A two-helix minibinder against an actinomycete oxidoreductase

The target was an SDR family NAD(P)-dependent oxidoreductase from Actinomycetes: MGKFEGKVAVITGASAGMGRSLAVELARRGAKLAICDLNAAGLEETARQCRALGAEVKVDLINVAERENVLSWADAVAEHFGAVHYVFNNAGIAFSGTVEKTEFKDFERVMDVDFWGVVNGTKAFLPHLLATGDGHVVNTSSVFGLFSMPTQSAYNAAKFAVRGFTESFRQEMLFTKQPIKVTCVHPGGIKTDIAKNSTTADGDGLEAFNQLFDKIATTSADSAAKTILKGVERGDAKILVGYDAHALDLLIRLSGSSYQRAFAEIGGRLLPKNFLKK

The starting design was a minibinder of 63 residues: SRGWRRELRRLLAELIETPARTFVAFELARHSGGGEREKYLRQFARAYRAFMRVSTALVKHAQ

Structure prediction before any mutation:
């Protein structure tokens, strides 16, 4: 009997990408699923795939940024299945814009979904996870929770915050010997589609980039899901997904902040003068 | 000596350069249209693929 057999797993952001692949792979492994997203059609498709594998699936349209709805949803999930064993706080959005051009509302929106959505899900499910004696919280950060790039300040801030929150929470569970495992996931480029929900400070659509990125990315969502679940089975503190995540993690450990000047020297030679200035 | 250090130095230098080139191509494409945008999208794809090749080689070299 596998580790996930008969367990109840909650996945946010499950309508596509890694969230869908996590749900489907957990269904294949005999888990029961509570899935949420805002995209009803995508979420229904994920549910159909999971049910075709024999899984019981509870489907809900939840905005993870809406705290009271997340709190109520967690109680409904626990009532429906009688337990909650795994919470994958995976929902997220991307954004690109310089600090100067980015409106406060865009900073707030990225933080509300990518960071506060993780906090909301963690806190909402925590009593139910504790009640099992077998709980595990899995929070999706990014390689952008490890290293920074120009135009990514909103996304970098949110994903660094997810890392900090998750690692501190893990230490609380270890210090107090509570039976909650806590894992932070750092995906690199995944062949699907946080970029489909991304926006820019200039208001540009990113469709051509999204289509190109889907063609050239090397890590599939299915491969990412299997890597994540392997690390979750081991109780790993940190899961790097993709060779790019591993390489960038090594880069920042070796370079500290000095990679930033090296990037700027290369970028300064290749970009027109004042290109990023207003 | 073996040359392992030279290969590692090369991979680390490329690991710095290829993300920077990827970012540059992305920004140039985003601020361009028509044939210029297509040119910069191709540069983006080349830089990103190089970054992934370097990343893969570095991780496998360390194993």
């Amino acid at each position: 009997m596998g580790k996930f057999e008969g367990k109840v797993a909650v996945i946010t952001g499950a309508s596509a990408g890694m969230g869908r692949s996590l749900a489907v792979e957990l269904a294949r492994r005999g888990a029961k699923l509570a899935i949420c997203d805002l995209n009803a059609a995508g979420l229904e498709e994920t549910a159909r795939q999971c049910r075709a594998l024999g899984a019981e699936v509870k489907v809900d349209l939840i905005n993870v940024a809406e705290r009271e709805n997340v709190l109520s949803w967690a109680d409904a999930v626990a009532e429906h299945f009688g337990a909650v064993h795994y919470v994958f706080n995976n929902a997220g959005i991307a954004f690109s814009g310089t600090v100067e051009k980015t409106e406060f509302k865009d900073f707030e929106r990225v933080m509300d979904v990518d960071f506060w959505g993780v906090v909301n899900g963690t806190k909402a499910f925590l009593p139910h996870l504790l009640a099992t004696g077998d709980g595990h919280v899995v929070n999706t950060s990014s390689v952008f929770g490890l290293f920074s790039m120009p135009t990514q300040s909103a996304y970098n801030a949110a994903k660094f915050a997810v890392r900090g929150f998750t690692e501190s929470f893990r230490q609380e569970m270890l210090f107090t010997k509570q039976p909650i495992k806590v894992t932070c996931v750092h995906p690199g480029g995944i062949k699907t589609d946080i970029a489909k929900n991304s926006t820019t400070a200039d208001g540009d659509g990113l469709e051509a980039f999204n289509q190109l990125f889907d063609k050239i990315a090397t890590t599939s969502a299915d491969s990412a899901a299997k890597t994540i679940l392997k690390g979750v089975e081991r109780g790993d503190a940190k899961i790097l997904v993709g060779y790019d995540a591993h390489a960038l993690d090594l880069l920042i450990r070796l370079s500290g902040s000095s990679y930033q000047r090296a990037f700027a020297e290369i970028g300064g030679r290749l970009l027109p003068k004042n290109f990023l200035k207003k | 000596s073996r040359g392992w250090r030279r290969e590692l130095r090369r991979l680390l230098a490329e690991l710095i350069e290829t993300p920077a080139r990827t970012f540059v191509a992305f920004e140039l494409a985003r601020h361009s249209g028509g044939g210029e945008r297509e040119k910069y999208l191709r540069q983006f794809a080349r830089a990103y693929r190089a970054f992934m090749r370097v990343s893969t080689a570095l991780v496998k070299h360390a194993q």

The site was largely helical and hydrophobic. Binder helix 1 lay against the target's M149 to T151 loop and a nonpolar surface including F263, I266, L270 and F275. Helix 2 covered the target's F209 to I216 and Y243 to L250 stretches. Throughout, positions up to 63 refer to the binder and higher numbers to the target. All structures and outcomes were computed from models of the interface, and none was measured. Each mutant was built on, and compared with, the best design so far, called the incumbent.

1. E27S and F44I shortened a glutamate that touched target F275 and a phenylalanine that lay against F209, L212 and I216. The mutant scored far below the starting design and was dropped. It could not be placed reliably on the target. Lost packing was a plausible cause, but the pair did not reveal either mutation's share.

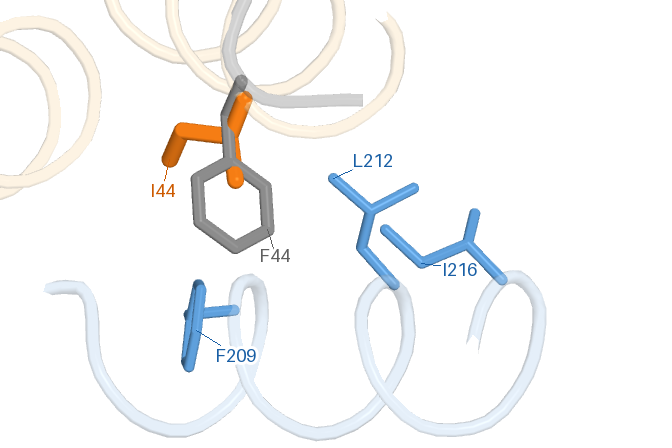
F44I is shown beside target F209, L212 and I216, with the old side chain gray, the new one orange and target residues blue. Only one of the repeated predictions is pictured each time, with dashes for its possible hydrogen bonds; only those that persist from model to model count as bonds in the text.

2. I16L exchanged an isoleucine touching target A262 and F263 for its isomer. Predicted binding was essentially unchanged, and I16 stayed. The leucine kept A262 and traded F263 for L251 and Y259, while binder V24 picked up G267. This hydrophobic patch seemed to accept either branching pattern.

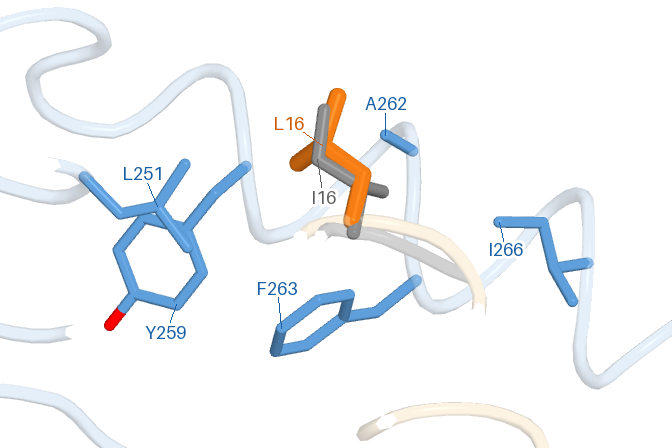
I16L is shown among target L251, Y259, A262, F263 and I266.

3. S55F put an aromatic ring in place of a helix 2 serine that rested on target Y243. The mutation was predicted to weaken binding greatly and was discarded. No dependable bound arrangement emerged, perhaps because the helix ran too close to the target here to admit a bulky side chain.

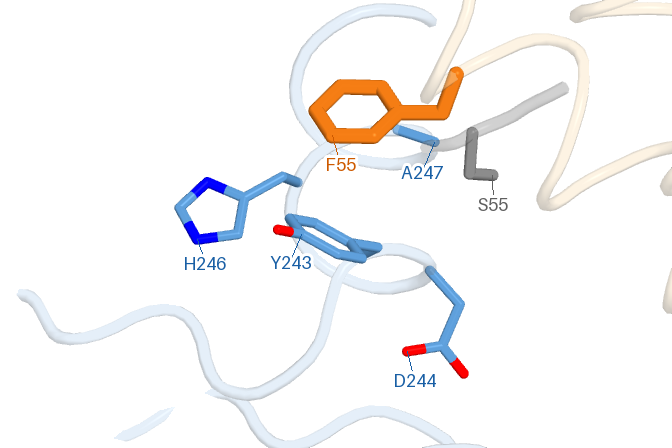
S55F is shown with target Y243, D244, H246 and A247.

4. F23H placed a more polar ring where phenylalanine had touched target M149, P150, T151 and L276. The mutant scored about level with the incumbent, which stood. Histidine kept M149 and P150 and formed a hydrogen bond to the P150 backbone, while binder E27 formed one to T151. These polar contacts may have offset the packing that was lost.

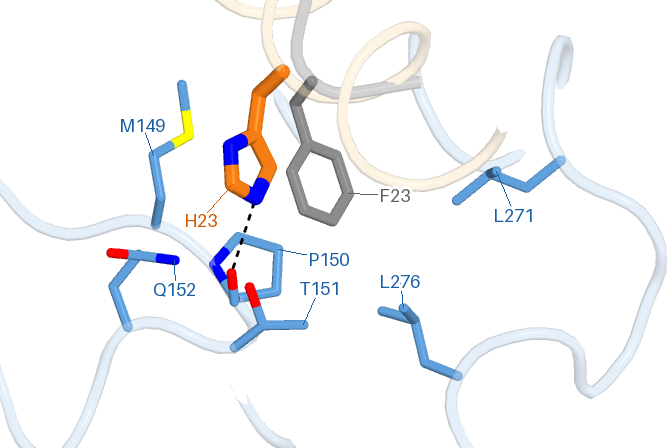
F23H is shown near target M149, P150, T151, Q152, L271 and L276.

5. Y48M replaced the helix 2 tyrosine that lay on target F213 and I216. This mutation was expected to reduce affinity and was not kept. Methionine reached the same partners, so the contacts alone did not explain the decline. Tyrosine's particular size and shape may have fitted them better.

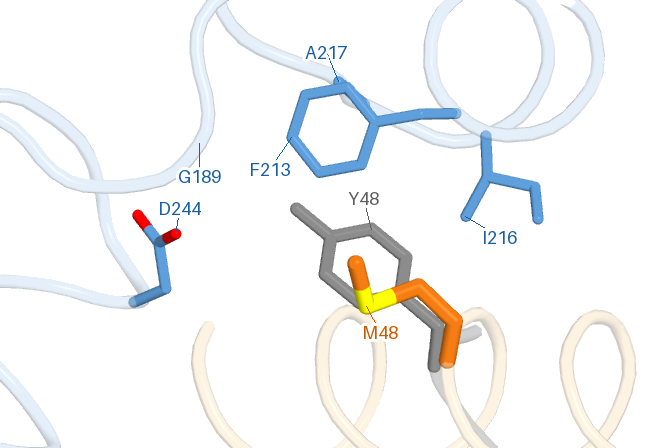
Y48M is shown with target G189, F213, I216, A217 and D244.

6. L28V and Y48F trimmed a leucine touching target L271 and F275 and removed the hydroxyl from the tyrosine on F213 and I216. The mutant was predicted to bind much more weakly, leaving the incumbent in place. V28 traded L271 for P272, F48 kept the tyrosine's partners, and binder A20 lost F263. Valine's shorter reach and poorer fit in helices, the missing hydroxyl, or both could have been responsible.

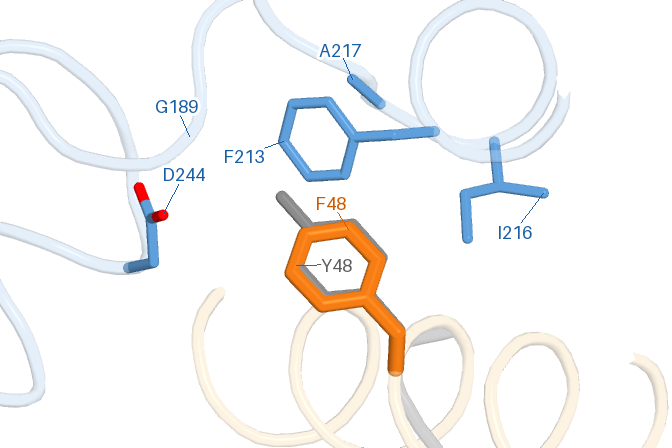
Y48F is shown beside target F213, I216, A217 and D244.

7. A20M and A62V enlarged two alanines, the first facing target F263 and I266, the second near the end of helix 2 without a consistent partner. Together they were predicted to strengthen binding, and the mutant became the incumbent. M20 kept the alanine's partners and extended to M149, while V62 met L250. Elsewhere, binder S55 gained D244 and P19 eased off F263. Added hydrophobic packing probably helped, although neither mutation was tested alone.

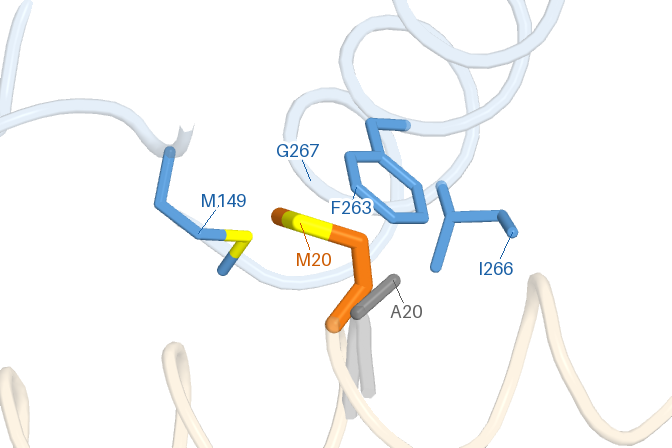
A20M is shown among target M149, F263, I266 and G267.

8. F44I, now on its own, removed the ring that spanned target F209, L212 and I216. The mutant scored below the new incumbent, so F44 remained. Isoleucine reached only L212, suggesting that a broad side chain was needed to cover this face of the target helix.

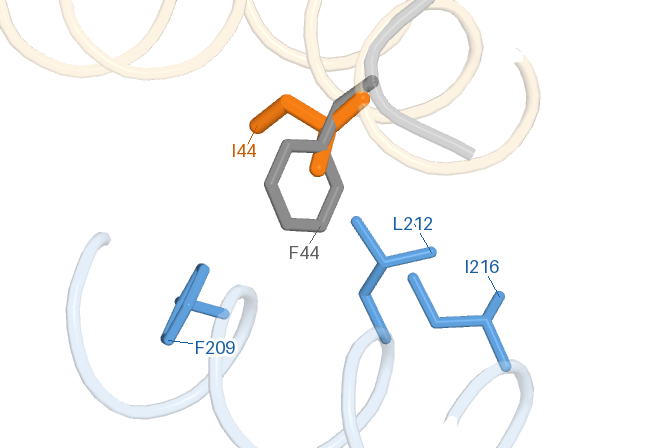
F44I is shown against target F209, L212 and I216.

9. E27P and A29R altered helix 1 at a glutamate touching target F275 and an alanine touching F209. A large loss of affinity was predicted, and both were set aside. The model gave no trustworthy placement for the binder. Proline may have disrupted the helix, or the long, charged arginine may have crowded F209.

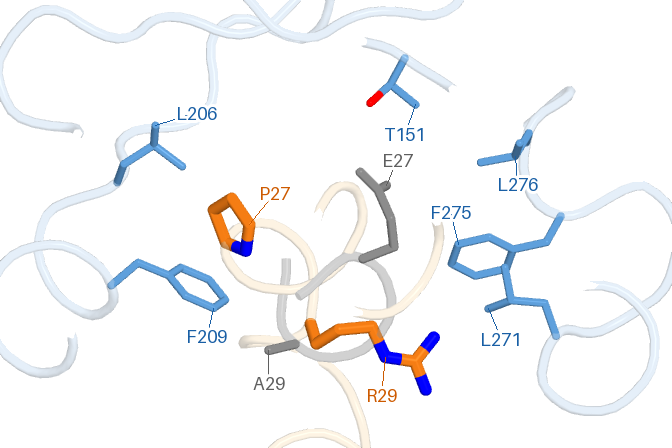
E27P and A29R are overlaid on the earlier design's pose, near target T151, L206, F209, L271, F275 and L276.

10. T56F substituted phenylalanine for a threonine that touched target Y243. It made little difference to predicted binding and was not adopted. The ring still met only Y243. Unlike neighboring position 55, this one apparently had room for bulk, though nothing more to reach.

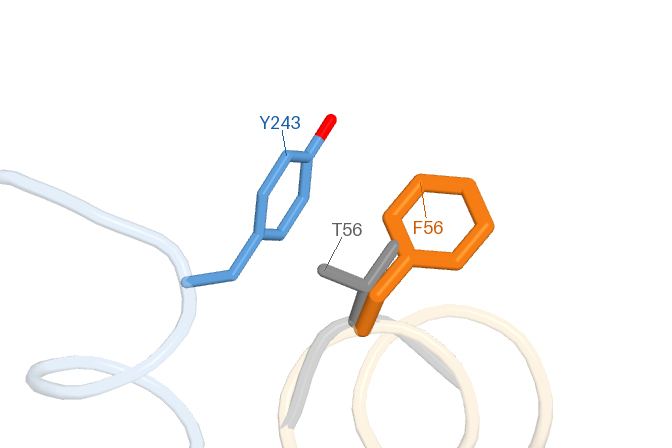
T56F is shown next to target Y243.

11. L28I moved the branch point of the side chain lying on target L271 and F275. The mutant and the incumbent scored about alike, and L28 was retained. Isoleucine held the same partners, although binder E27 slipped off F275. Either isomer seemed large enough for this spot.

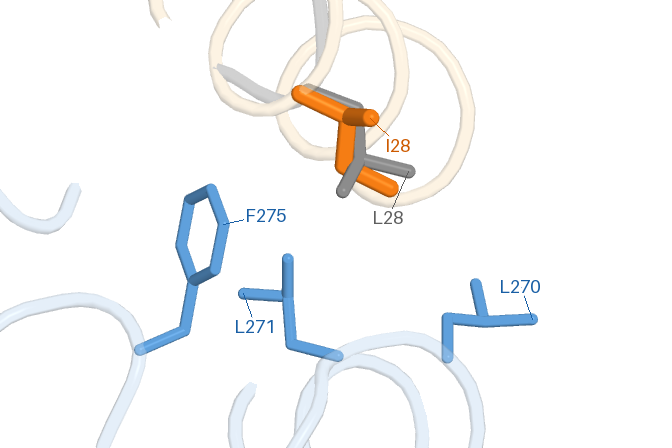
L28I is shown with target L270, L271 and F275.

12. E27D and L58P shortened the glutamate beside target F275 and replaced a helix 2 leucine that sat on A247 and L250. The pair was predicted to diminish binding sharply and was dropped. The binder's position was too uncertain for contacts to be read. Proline, which lacks the backbone NH used in helical hydrogen bonds, was a likely cause, but aspartate could also have contributed.

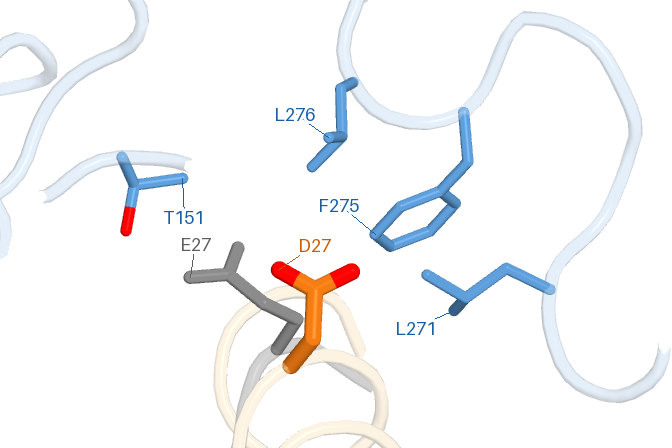
E27D is overlaid on the earlier design's pose, beside target T151, L271, F275 and L276.

13. L41P introduced proline early in helix 2, where leucine had touched target F209 and L212. The mutant fell far below the incumbent in score and went no further. Proline kept only F209. Farther away, binder I16 lost A262, S55 lost D244 and P19 regained F263, hinting that a distorted helix had shifted the wider interface.

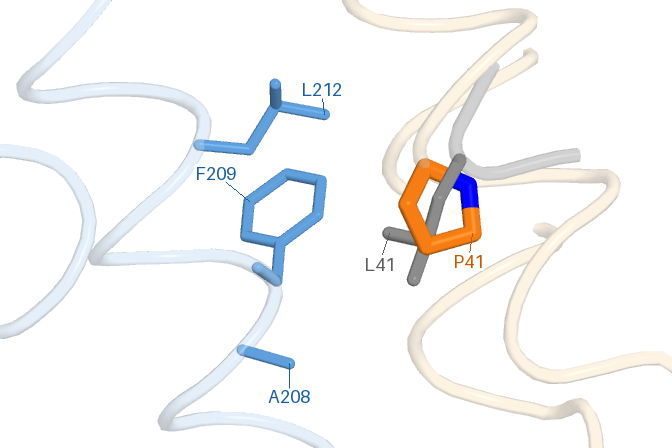
L41P is shown with target A208, F209 and L212.

14. Y48V put a short, branched residue in place of the tyrosine on target F213 and I216. Weaker binding was predicted, and the tyrosine stayed. Valine touched the same residues, and binder P19 regained F263, so the contacts offered no clear explanation. As with methionine, the smaller side chain may have filled the space less well.

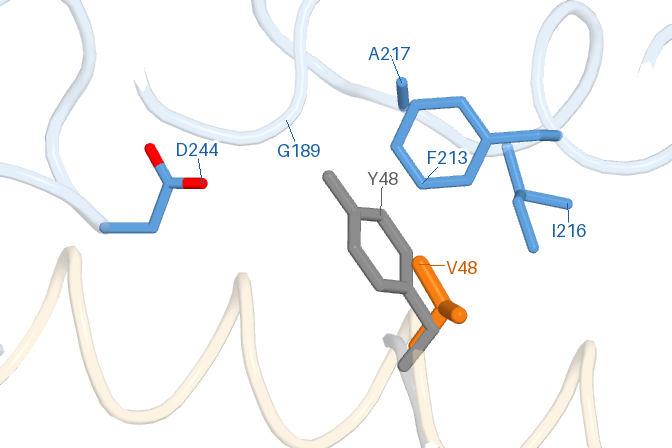
Y48V is shown among target G189, F213, I216, A217 and D244.

15. P19L replaced a helix 1 proline that only grazed target M149 and F263. The mutation was expected to enhance affinity and was carried forward. Leucine settled against F147 and F263, while binder I16 gained I266 and L12 lost L254. It probably filled a hydrophobic gap between the aromatic residues, and removing proline may also have steadied the helix.

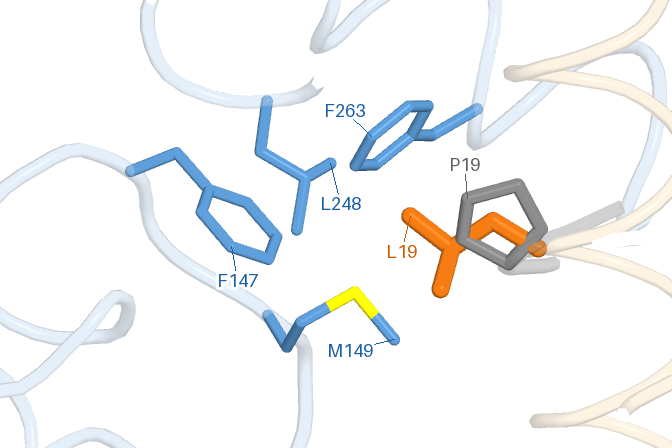
P19L is shown with target F147, M149, L248 and F263.

The best design overall combined P19L, A20M and A62V and scored far above the start: SRGWRRELRRLLAELIETLMRTFVAFELARHSGGGEREKYLRQFARAYRAFMRVSTALVKHVQ

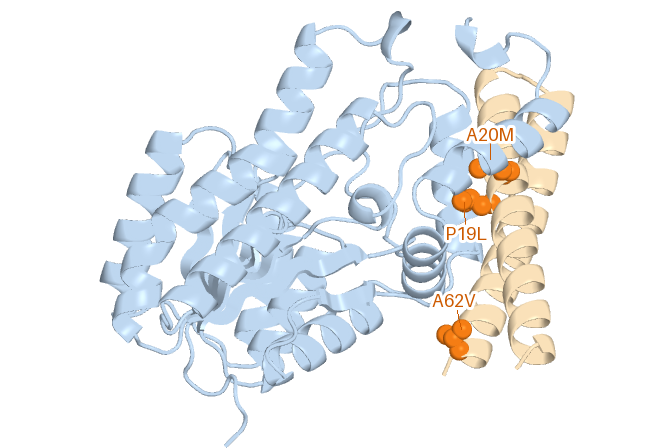
The final complex is shown with the target pale blue, the binder pale orange and the side chains from P19L, A20M and A62V as orange spheres.

The predictions favored two intact helices presenting a broad hydrophobic face to this target. On helix 1, that meant leucine at 19 against target F147 and F263, and methionine at 20 reaching M149, F263 and I266, although M20 was assessed only together with V62 on target L250. Positions 16 and 28 accepted leucine or isoleucine, and 23 accepted phenylalanine or histidine. On helix 2, the models favored L41, F44 and Y48 along the target's F209 to I216 stretch, with the small serine kept at 55. Extra bulk at 56 brought no predicted benefit.

The predictions argued against smaller side chains at 44 and 48, a large ring at 55, and proline within either helix. Every mutant that altered E27 scored far lower, but each carried a second mutation, so keeping that glutamate was prudent rather than a demonstrated requirement.